Reworking an antibody interface with RNA-binding protein S4

A glycine, set in a short turn just ahead of a pair of arginines, offers its bare backbone at this site on RNA-binding protein S4 from Actinomycetota. The binder is an antibody Fv, numbered sequentially along each chain. The structures and binding effects described here, however believable, are computed rather than measured.

Target sequence, possibly a single domain: MRDIEVGAGGIRLGQLLKLADLVETGGDAKELIADGEVRVNGEVERRRGRQLVRGDVVALGGRRCRVA

Starting antibody: VH: QVQLVQSGAEVKKPGASVKVSCKASGYTFTSKSMHWVRQAPGQGLEWMGTIRLNSGNTNYAQKFQGRVSMTRDTSTSTVYMELSSLRYEDTAVYYCARYMYLRTPGSGYYTVYAFAYWGQGTLVTVSS VL: QSVLTQPASVSGSPGQSITISCTGTSSDVGDDYFFSWYQQHPGKAPKLMIYEDSKRPSGVSSRFSGSKSGNTASLTISGLQAEDEADYYCFSGLSLRIAVFGGGTKLTVL

Here is the predicted structure of the unmutated complex.
């Protein structure tokens, strides 16, 4: 599972999807999250601004990553 | 239950085109994607491409770019795959297949990139 | 040229366990991709056996298990039975628009 390093301030879900290259654009991230296609720790997350912490696992499409 | 029923076997000459249909039932047709996968005799599975059923947008494997066309008819819940400029090596069983969609506790579905549902297959034979 | 490499064949005796590997090659497939496994008997459409590396759909025997380490996915079949003789394919969706199957593995039960 690929680790995505984040700064001390953490990262929000929409930002993480772009940083991890799981989406091509921020508009795609917003739409996919709202449509329920994104999971955090196995559960669907519909809040683009969800604050992520180290150890969180984000899944979209055929891929997943971990916040490190 | 999701069912995918394909059109019958076809025999074509080299250079011709073939259009295979896949009729879907048991789910909301326009909300997701349909995929096409082929298998030549004695060979493995080969992903050909996908069509999003709500928009009609397509993505094709590079090998088939320029020869394949996927379309849908939402009024009949049917997807079509057309392969042109047929060659002998296009002899294969052609499958439509759909990813698994799992329900969320709240509402809606998420997509699992795994083919849970397959059509019965359509044999296309290219011979002189 | 397959992005996913499987052995061409494996064999085992009834009651034994066997493992089929599926290895992503190059930067096209990393350890952040989910894998699924399909069983195909002659003349039949493929059947989904494992999704998201290790999960079983309803109706699939617990004799089938999946795991992943780095860019290598594994399908393990325990308590081999004659009906397990089939072709097995791994699969990964590389992106929202691109997908790939492994070359397939023929399992023979001796």
């Amino acid at each position: 599972m690929r680790d995505i390093e984040v700064g001390a301030g953490g990262i929000r879900l929409g930002q993480l999807l772009k940083l991890a290259d799981l989406v091509e654009t921020g508009g795609d991230a917003k739409e996919l999250i709202a449509d329920g296609e994104v999971r955090v720790n196995g559960e669907v997350e519909r809040r683009r601004g969800r604050q992520l912490v180290r150890g969180d696992v984000v899944a979209l499409g055929g891929r997943r990553c971990r916040v490190a | 239950q999701v069912q995918l029923v394909q059109s019958g076997a076809e025999v074509k000459k080299p250079g011709a085109s073939v259009k295979v249909s896949c009729k879907a039932s048991g789910y909301t047709f326009t909300s997701k994607s349909m995929h096409w996968v082929r298998q030549a005799p004695g060979q493995g599975l080969e992903w050909m491409g996908t069509i999003r059923l709500n928009s009609g947008n397509t993505n094709y494997a590079q090998k088939f770019q320029g020869r394949v066309s996927m379309t849908r008819d939402t009024s009949t819940s049917t997807v079509y795959m057309e392969l042109s400029s047929l060659r002998y090596e296009d002899t294969a069983v052609y499958y439509c297949a759909r990813y698994m969609y799992l329900r969320t506790p709240g509402s809606g579905y998420y997509t699992v990139y795994a083919f849970a549902y397959w059509g019965q297959g359509t044999l296309v034979t290219v011979s002189s | 040229q397959s992005v996913l490499t499987q052995p061409a064949s494996v064999s085992g005796s009834p009651g034994q366990s066997i493992t089929i590997s599926c290895t992503g090659t190059s930067s096209d497939v990393g350890d952040d991709y989910f894998f699924s496994w399909y069983q195909q008997h002659p003349g039949k459409a493929p059947k989904l056996m494992i999704y998201e590396d290790s999960k079983r759909p309803s109706g699939v025997s617990s004799r089938f298990s999946g795991s992943k380490s780095g860019n290598t996915a594994s399908l393990t079949i325990s308590g081999l039975q004659a009906e397990d003789e089939a072709d097995y394919y791994c699969f990964s969706g590389l992106s929202l628009r691109i997908a790939v199957f492994g070359g397939g593995t023929k399992l023979t039960v001796l």

The glycine is Gly62. Antibody residues are marked heavy or light; the rest belong to the target. Each step is compared with the parent sequence, the best design so far.

Step 1 combines heavy T104D with light F34W. Heavy Thr104 rests on Val44, while light Phe34 covers Ala59, Gly62, Arg63 and Arg64 and makes a backbone hydrogen bond with Gly62. The variant ranks lower, with no reliable pose. A carboxylate may sit poorly against valine, though either substitution could be responsible.

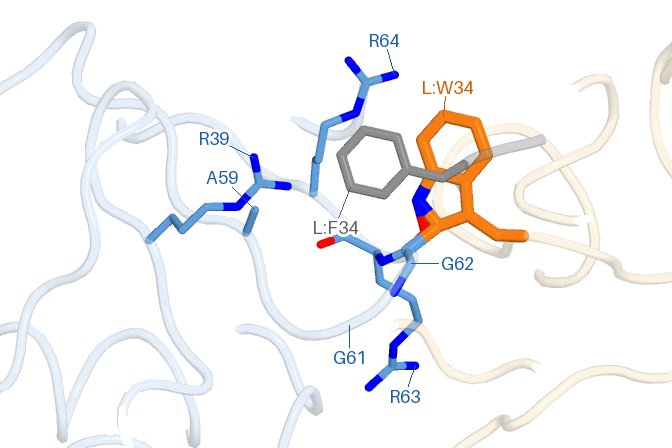
Light F34W near Gly62, Arg63 and Arg64, with the old side chain gray, the new one orange and target residues blue. Dashes in these pictures mark polar contacts in a single prediction; only those that persist from model to model count as bonds in the text.

Step 2 makes heavy G108Y and Y113S with light F34D and G93L. Heavy Tyr113 lies on Gly61 and Gly62, beside light Phe34; heavy Gly108 grazes Arg46, and light Gly93 grazes Gly62. Binding is predicted to weaken greatly. The pose is uncertain, plausibly because both rings covering the turn are gone.

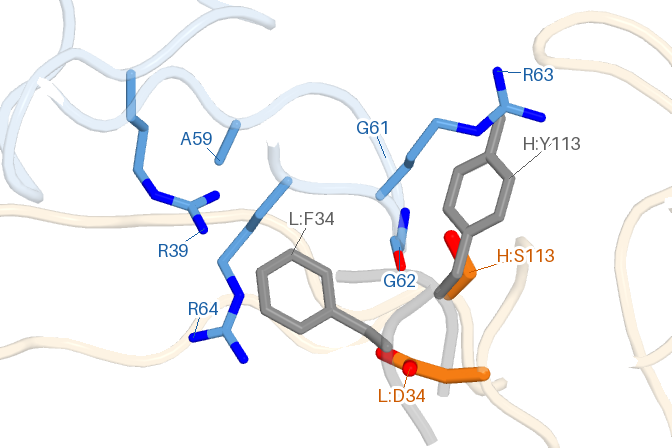
Light F34D and heavy Y113S around Gly61, Gly62 and Arg63.

Step 3 pairs light F34Y and G93I, both at positions touching Gly62. It ranks far lower and yields no dependable pose. A branched side chain replacing glycine may crowd the turn, but the added hydroxyl could also matter.

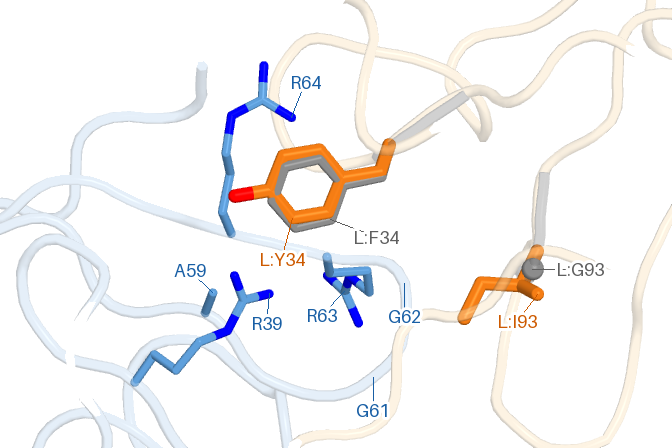
Light F34Y and G93I overlaid on the parent pose, near Gly62 and Arg63.

In step 4, heavy Y110E and light F34E replace the rings lying on Arg39 and Val44 and on the Gly62 turn, respectively. Predicted binding weakens sharply, and placement is unclear. Glutamates might complement the nearby arginines, but probably cannot replace broad aromatic packing.

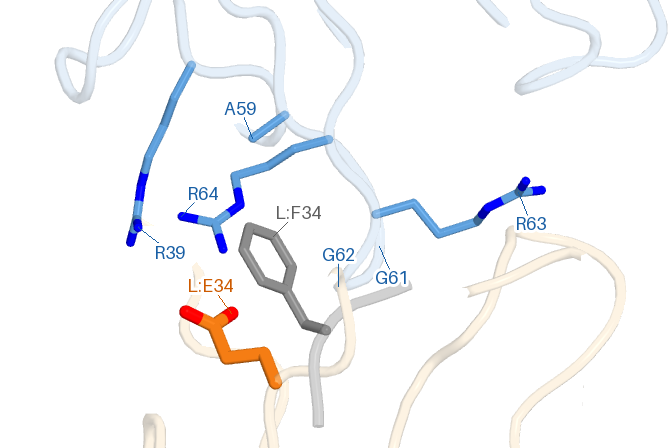
Light F34E beside Gly62, Arg63 and Arg64.

Step 5 brings heavy S107T, G108D and Y110W, plus light Y33F. Heavy Ser107 and Gly108 brush Arg46, heavy Tyr110 covers Arg39 and Val44, and light Tyr33 leans on Arg63. The design ranks lower. Without a trustworthy pose, the cause remains open.

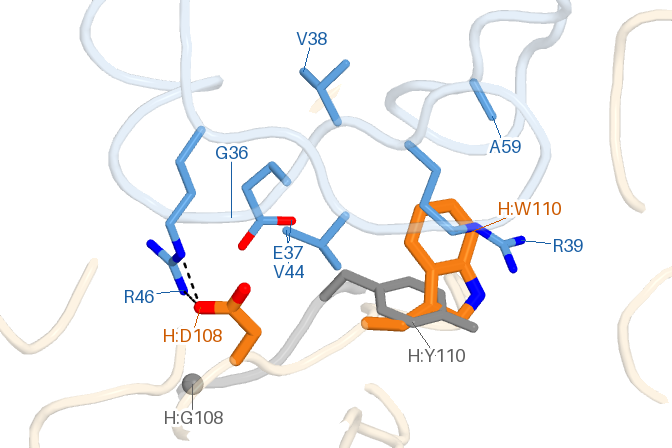
Heavy Y110W and G108D near Arg39, Val44 and Arg46.

Step 6 enlarges both rings on the Gly62 turn, through heavy Y113W and light F34W. The ranking is about level, so the parent sequence stays. Heavy Trp113 extends to Leu60, light Trp34 keeps the Gly62 backbone bond, and heavy Arg52 gains a salt bridge with Glu31. Losses may offset this, including heavy Tyr110 on Val44 and the backbone bond from heavy Thr111 to Glu37.

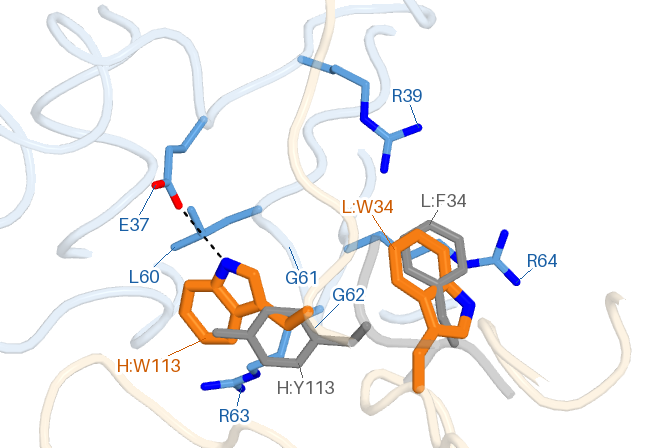
Light F34W and heavy Y113W around Leu60, Gly61 and Gly62.

Step 7 joins heavy T104D, at the Val44 contact, to light D31A, E52K and R97Y. Light Asp31 hydrogen-bonds to the backbone of Met1 and Arg2, light Glu52 pairs with Arg39, and light Arg97 with Glu24. Binding is predicted to weaken. No pose is convincing, but removing salt bridges and putting lysine near Arg39 are likely costs.

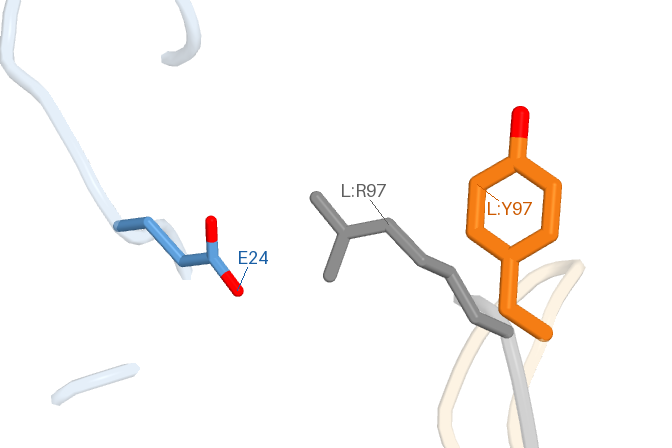
Light R97Y overlaid on the parent pose beside Glu24.

Step 8 makes light D32K, Y33K, L96P and R97E. Light Asp32 forms salt bridges with Arg2 and Arg63, light Tyr33 touches Arg63, light Leu96 skims Leu32, and light Arg97 pairs with Glu24. This ranks far lower, with no settled pose. The charge reversals would set like against like, and proline may distort its loop.

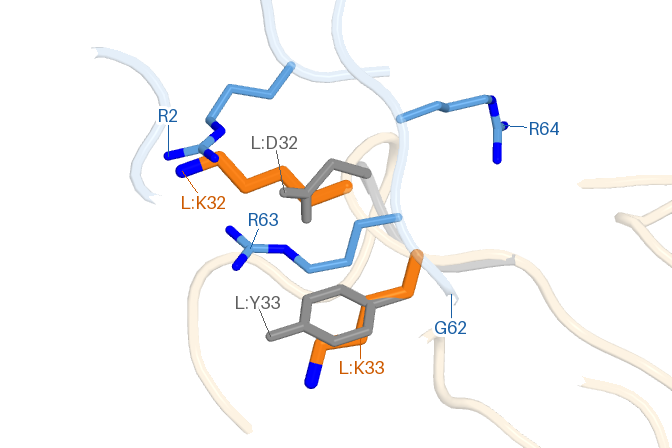
Light D32K and Y33K overlaid on the parent pose near Arg2, Arg63 and Arg64.

Step 9 tries heavy Y110M, at the Arg39 and Val44 contact, with light F34Y on the turn. The pair ranks lower and cannot be placed reliably. Flexible methionine may cover that surface less well than a ring, although neither substitution is tested alone.

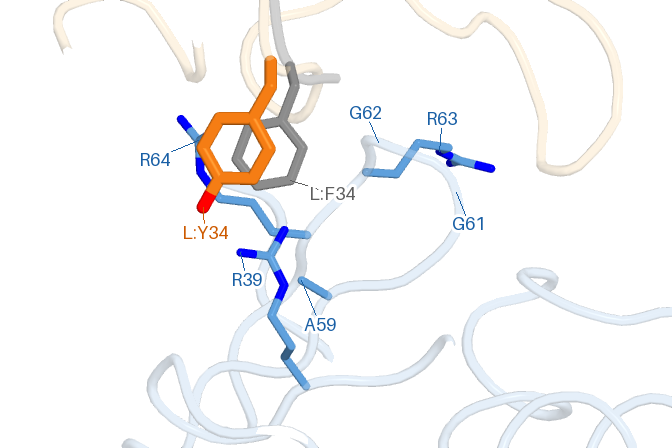
Light F34Y near Ala59, Gly62 and Arg63.

Step 10 combines heavy P105S and Y113W with light D32W and F34W. Heavy Pro105 has no lasting contact, heavy Tyr113 and light Phe34 cover the turn, and light Asp32 binds Arg2, Arg63 and the Arg64 backbone. Binding is predicted to strengthen greatly, and this becomes the parent sequence.

The pose shifts. Heavy Trp113 packs on Leu60 and Gly61 and hydrogen-bonds to Glu37, light Trp34 moves onto Arg39, and light Trp32 only brushes Gly62. Heavy Arg52 and Ser55 engage Glu31, while heavy Lys32 and Thr111 lose their bonds to Glu37. Since step 6 was neutral, the gain seems to need heavy P105S, light D32W or both. Neither new residue makes much contact, suggesting an indirect effect on loop shape or docking.

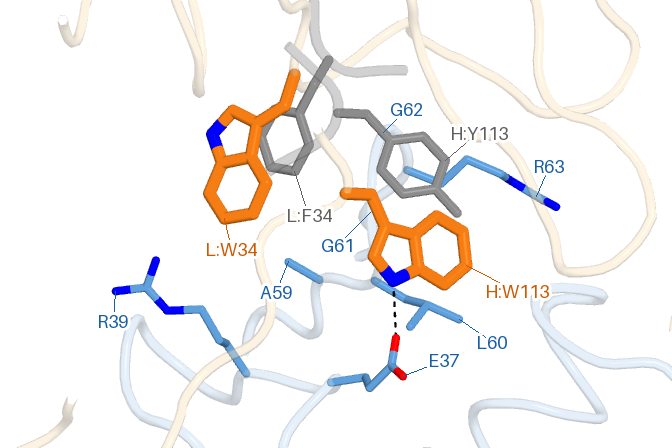
Light F34W and heavy Y113W among Glu37, Arg39, Leu60 and Gly61.

Step 11 makes heavy N57R and Y101G. Heavy Asn57 hydrogen-bonds to Glu31; heavy Tyr101 has no stable contact. The variant ranks higher, and both substitutions carry forward. Heavy Arg57 lies along Gly27 and Glu31, hydrogen-bonds to Thr25 and forms a salt bridge with Asp28, while heavy Lys32 gains packing on Asp35. A long cationic side chain plausibly suits this acidic helix, though heavy Gly101 may contribute indirectly.

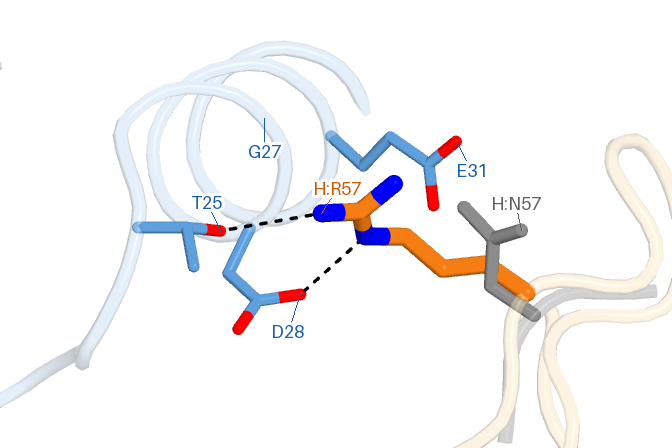
Heavy N57R beside Thr25, Gly27, Asp28 and Glu31.

Step 12 applies heavy R57N and W113Y with light W32D and W34F, restoring the starting residues where the parent sequence touches the acidic helix, Glu37 and Leu60, Gly62, and Arg39, respectively. It ranks far lower. Light Asp32 and Phe34 regain their backbone bonds, but the Asp28 salt bridge, Leu60 packing and light Asp31 pairing with Arg64 disappear. The remaining heavy P105S and Y101G apparently cannot sustain the gains themselves.

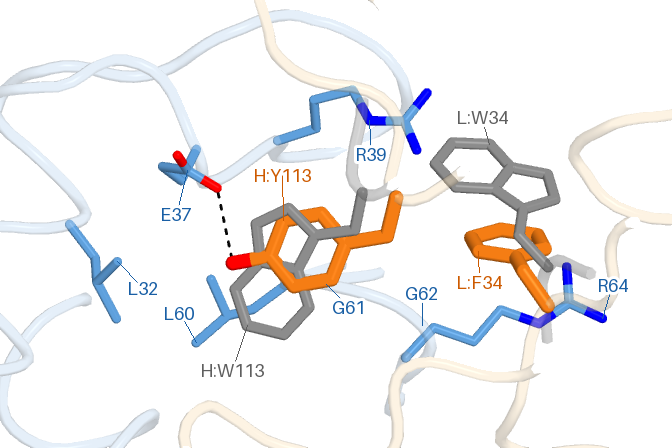
Heavy W113Y and light W34F near Glu37, Arg39, Leu60 and Gly62.

Step 13 introduces heavy W113L and light R97F, where the old residues hold Glu37, Leu60 and Gly61, and Glu24, respectively. Predicted binding weakens markedly, leaving no credible pose. Neither new side chain can hydrogen-bond to a glutamate, a likely cost.

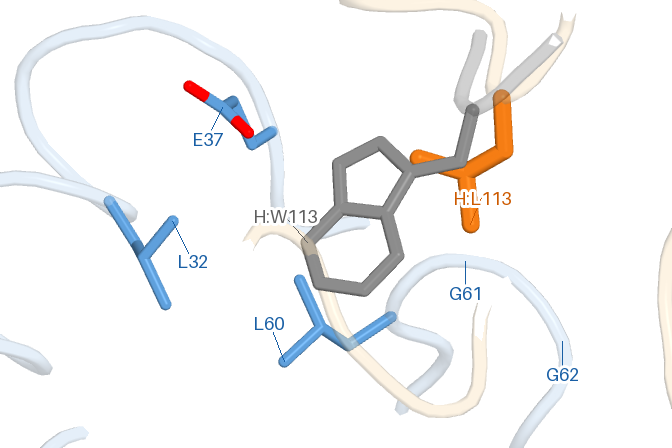
Heavy W113L overlaid on the parent pose near Glu37, Leu60 and Gly61.

Step 14 makes light D31N and R97Y, whose old residues form salt bridges with Arg64 and Glu24. The design ranks far lower. The pose moves: light Asn31 loses steady contact, light Tyr97 merely skims Asp28 and Leu32, and heavy Arg52 lets go of Asp35 and Glu37. Those light-chain charges may together hold the antibody in register.

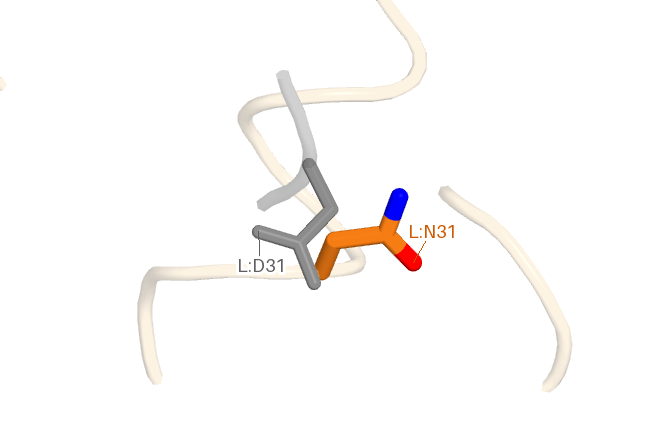
Light D31N with the parent overlaid on the new pose, and no target residue near enough to draw.

Step 15 combines heavy T104D, T111N and W113Y with light I98L. Heavy Thr104 grazes Val44, heavy Thr111 bonds backbone to backbone with Gly36, heavy Trp113 spans Glu37, Leu60 and Gly61, and light Ile98 makes no regular contact. Binding is predicted to weaken greatly. Heavy Asn111 and Tyr113 both hydrogen-bond to Glu37, but the Gly36 bond and Leu60 packing vanish, as does heavy Lys32 on Asp35. These losses probably outweigh the added bond.

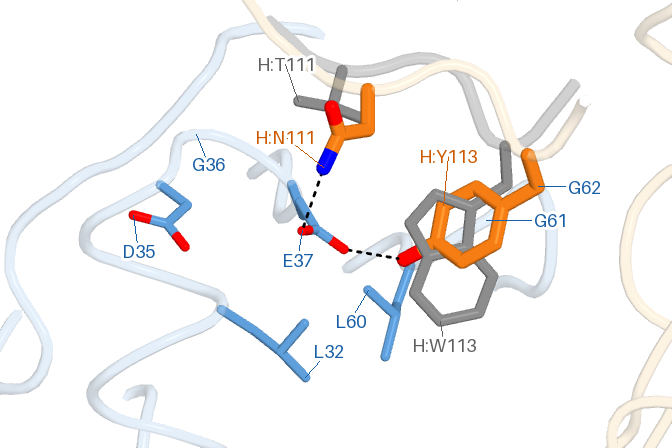
Heavy W113Y and T111N near Gly36, Glu37 and Leu60.

The best design comes from step 11 and carries heavy N57R, Y101G, P105S and Y113W with light D32W and F34W. It ranks far higher than the start, with a confidently modelled interface.

Final antibody: VH: QVQLVQSGAEVKKPGASVKVSCKASGYTFTSKSMHWVRQAPGQGLEWMGTIRLNSGRTNYAQKFQGRVSMTRDTSTSTVYMELSSLRYEDTAVYYCARYMGLRTSGSGYYTVWAFAYWGQGTLVTVSS VL: QSVLTQPASVSGSPGQSITISCTGTSSDVGDWYWFSWYQQHPGKAPKLMIYEDSKRPSGVSSRFSGSKSGNTASLTISGLQAEDEADYYCFSGLSLRIAVFGGGTKLTVL

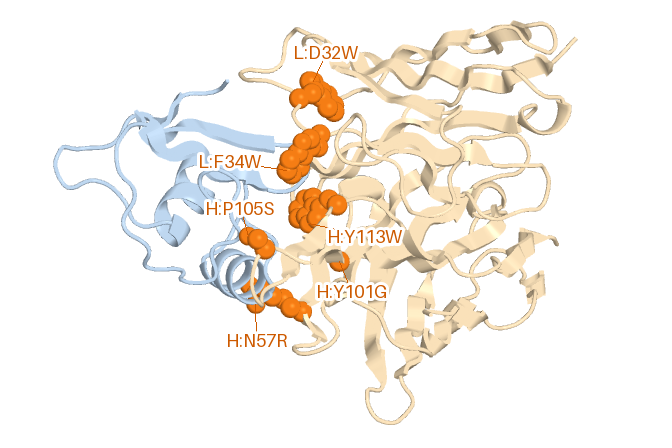
The final complex, with the target pale blue, the antibody pale orange and changed side chains as orange spheres.

The predictions favor arginines facing the target's acidic side: heavy Arg57 at Asp28, heavy Arg52 at Glu31, Asp35 and Glu37, and light Arg97 at Glu24. They favor carboxylates opposite its arginines, light Asp31 at Arg64 and light Glu52 at Arg39. Aromatic rings supply the packing, with heavy Trp113 on Leu60 and Gly61, heavy Tyr110 and light Trp34 on Arg39, and light Tyr33 across the turn. Backbone bonds run from light Tyr33 and Gly93 to Gly62, and from heavy Thr111 to Gly36.

Although substitutions always came in groups, the predictions argue against neutralizing or reversing those charges, trading the rings for small or charged side chains, adding bulk at light 93, or placing aspartate at heavy 104.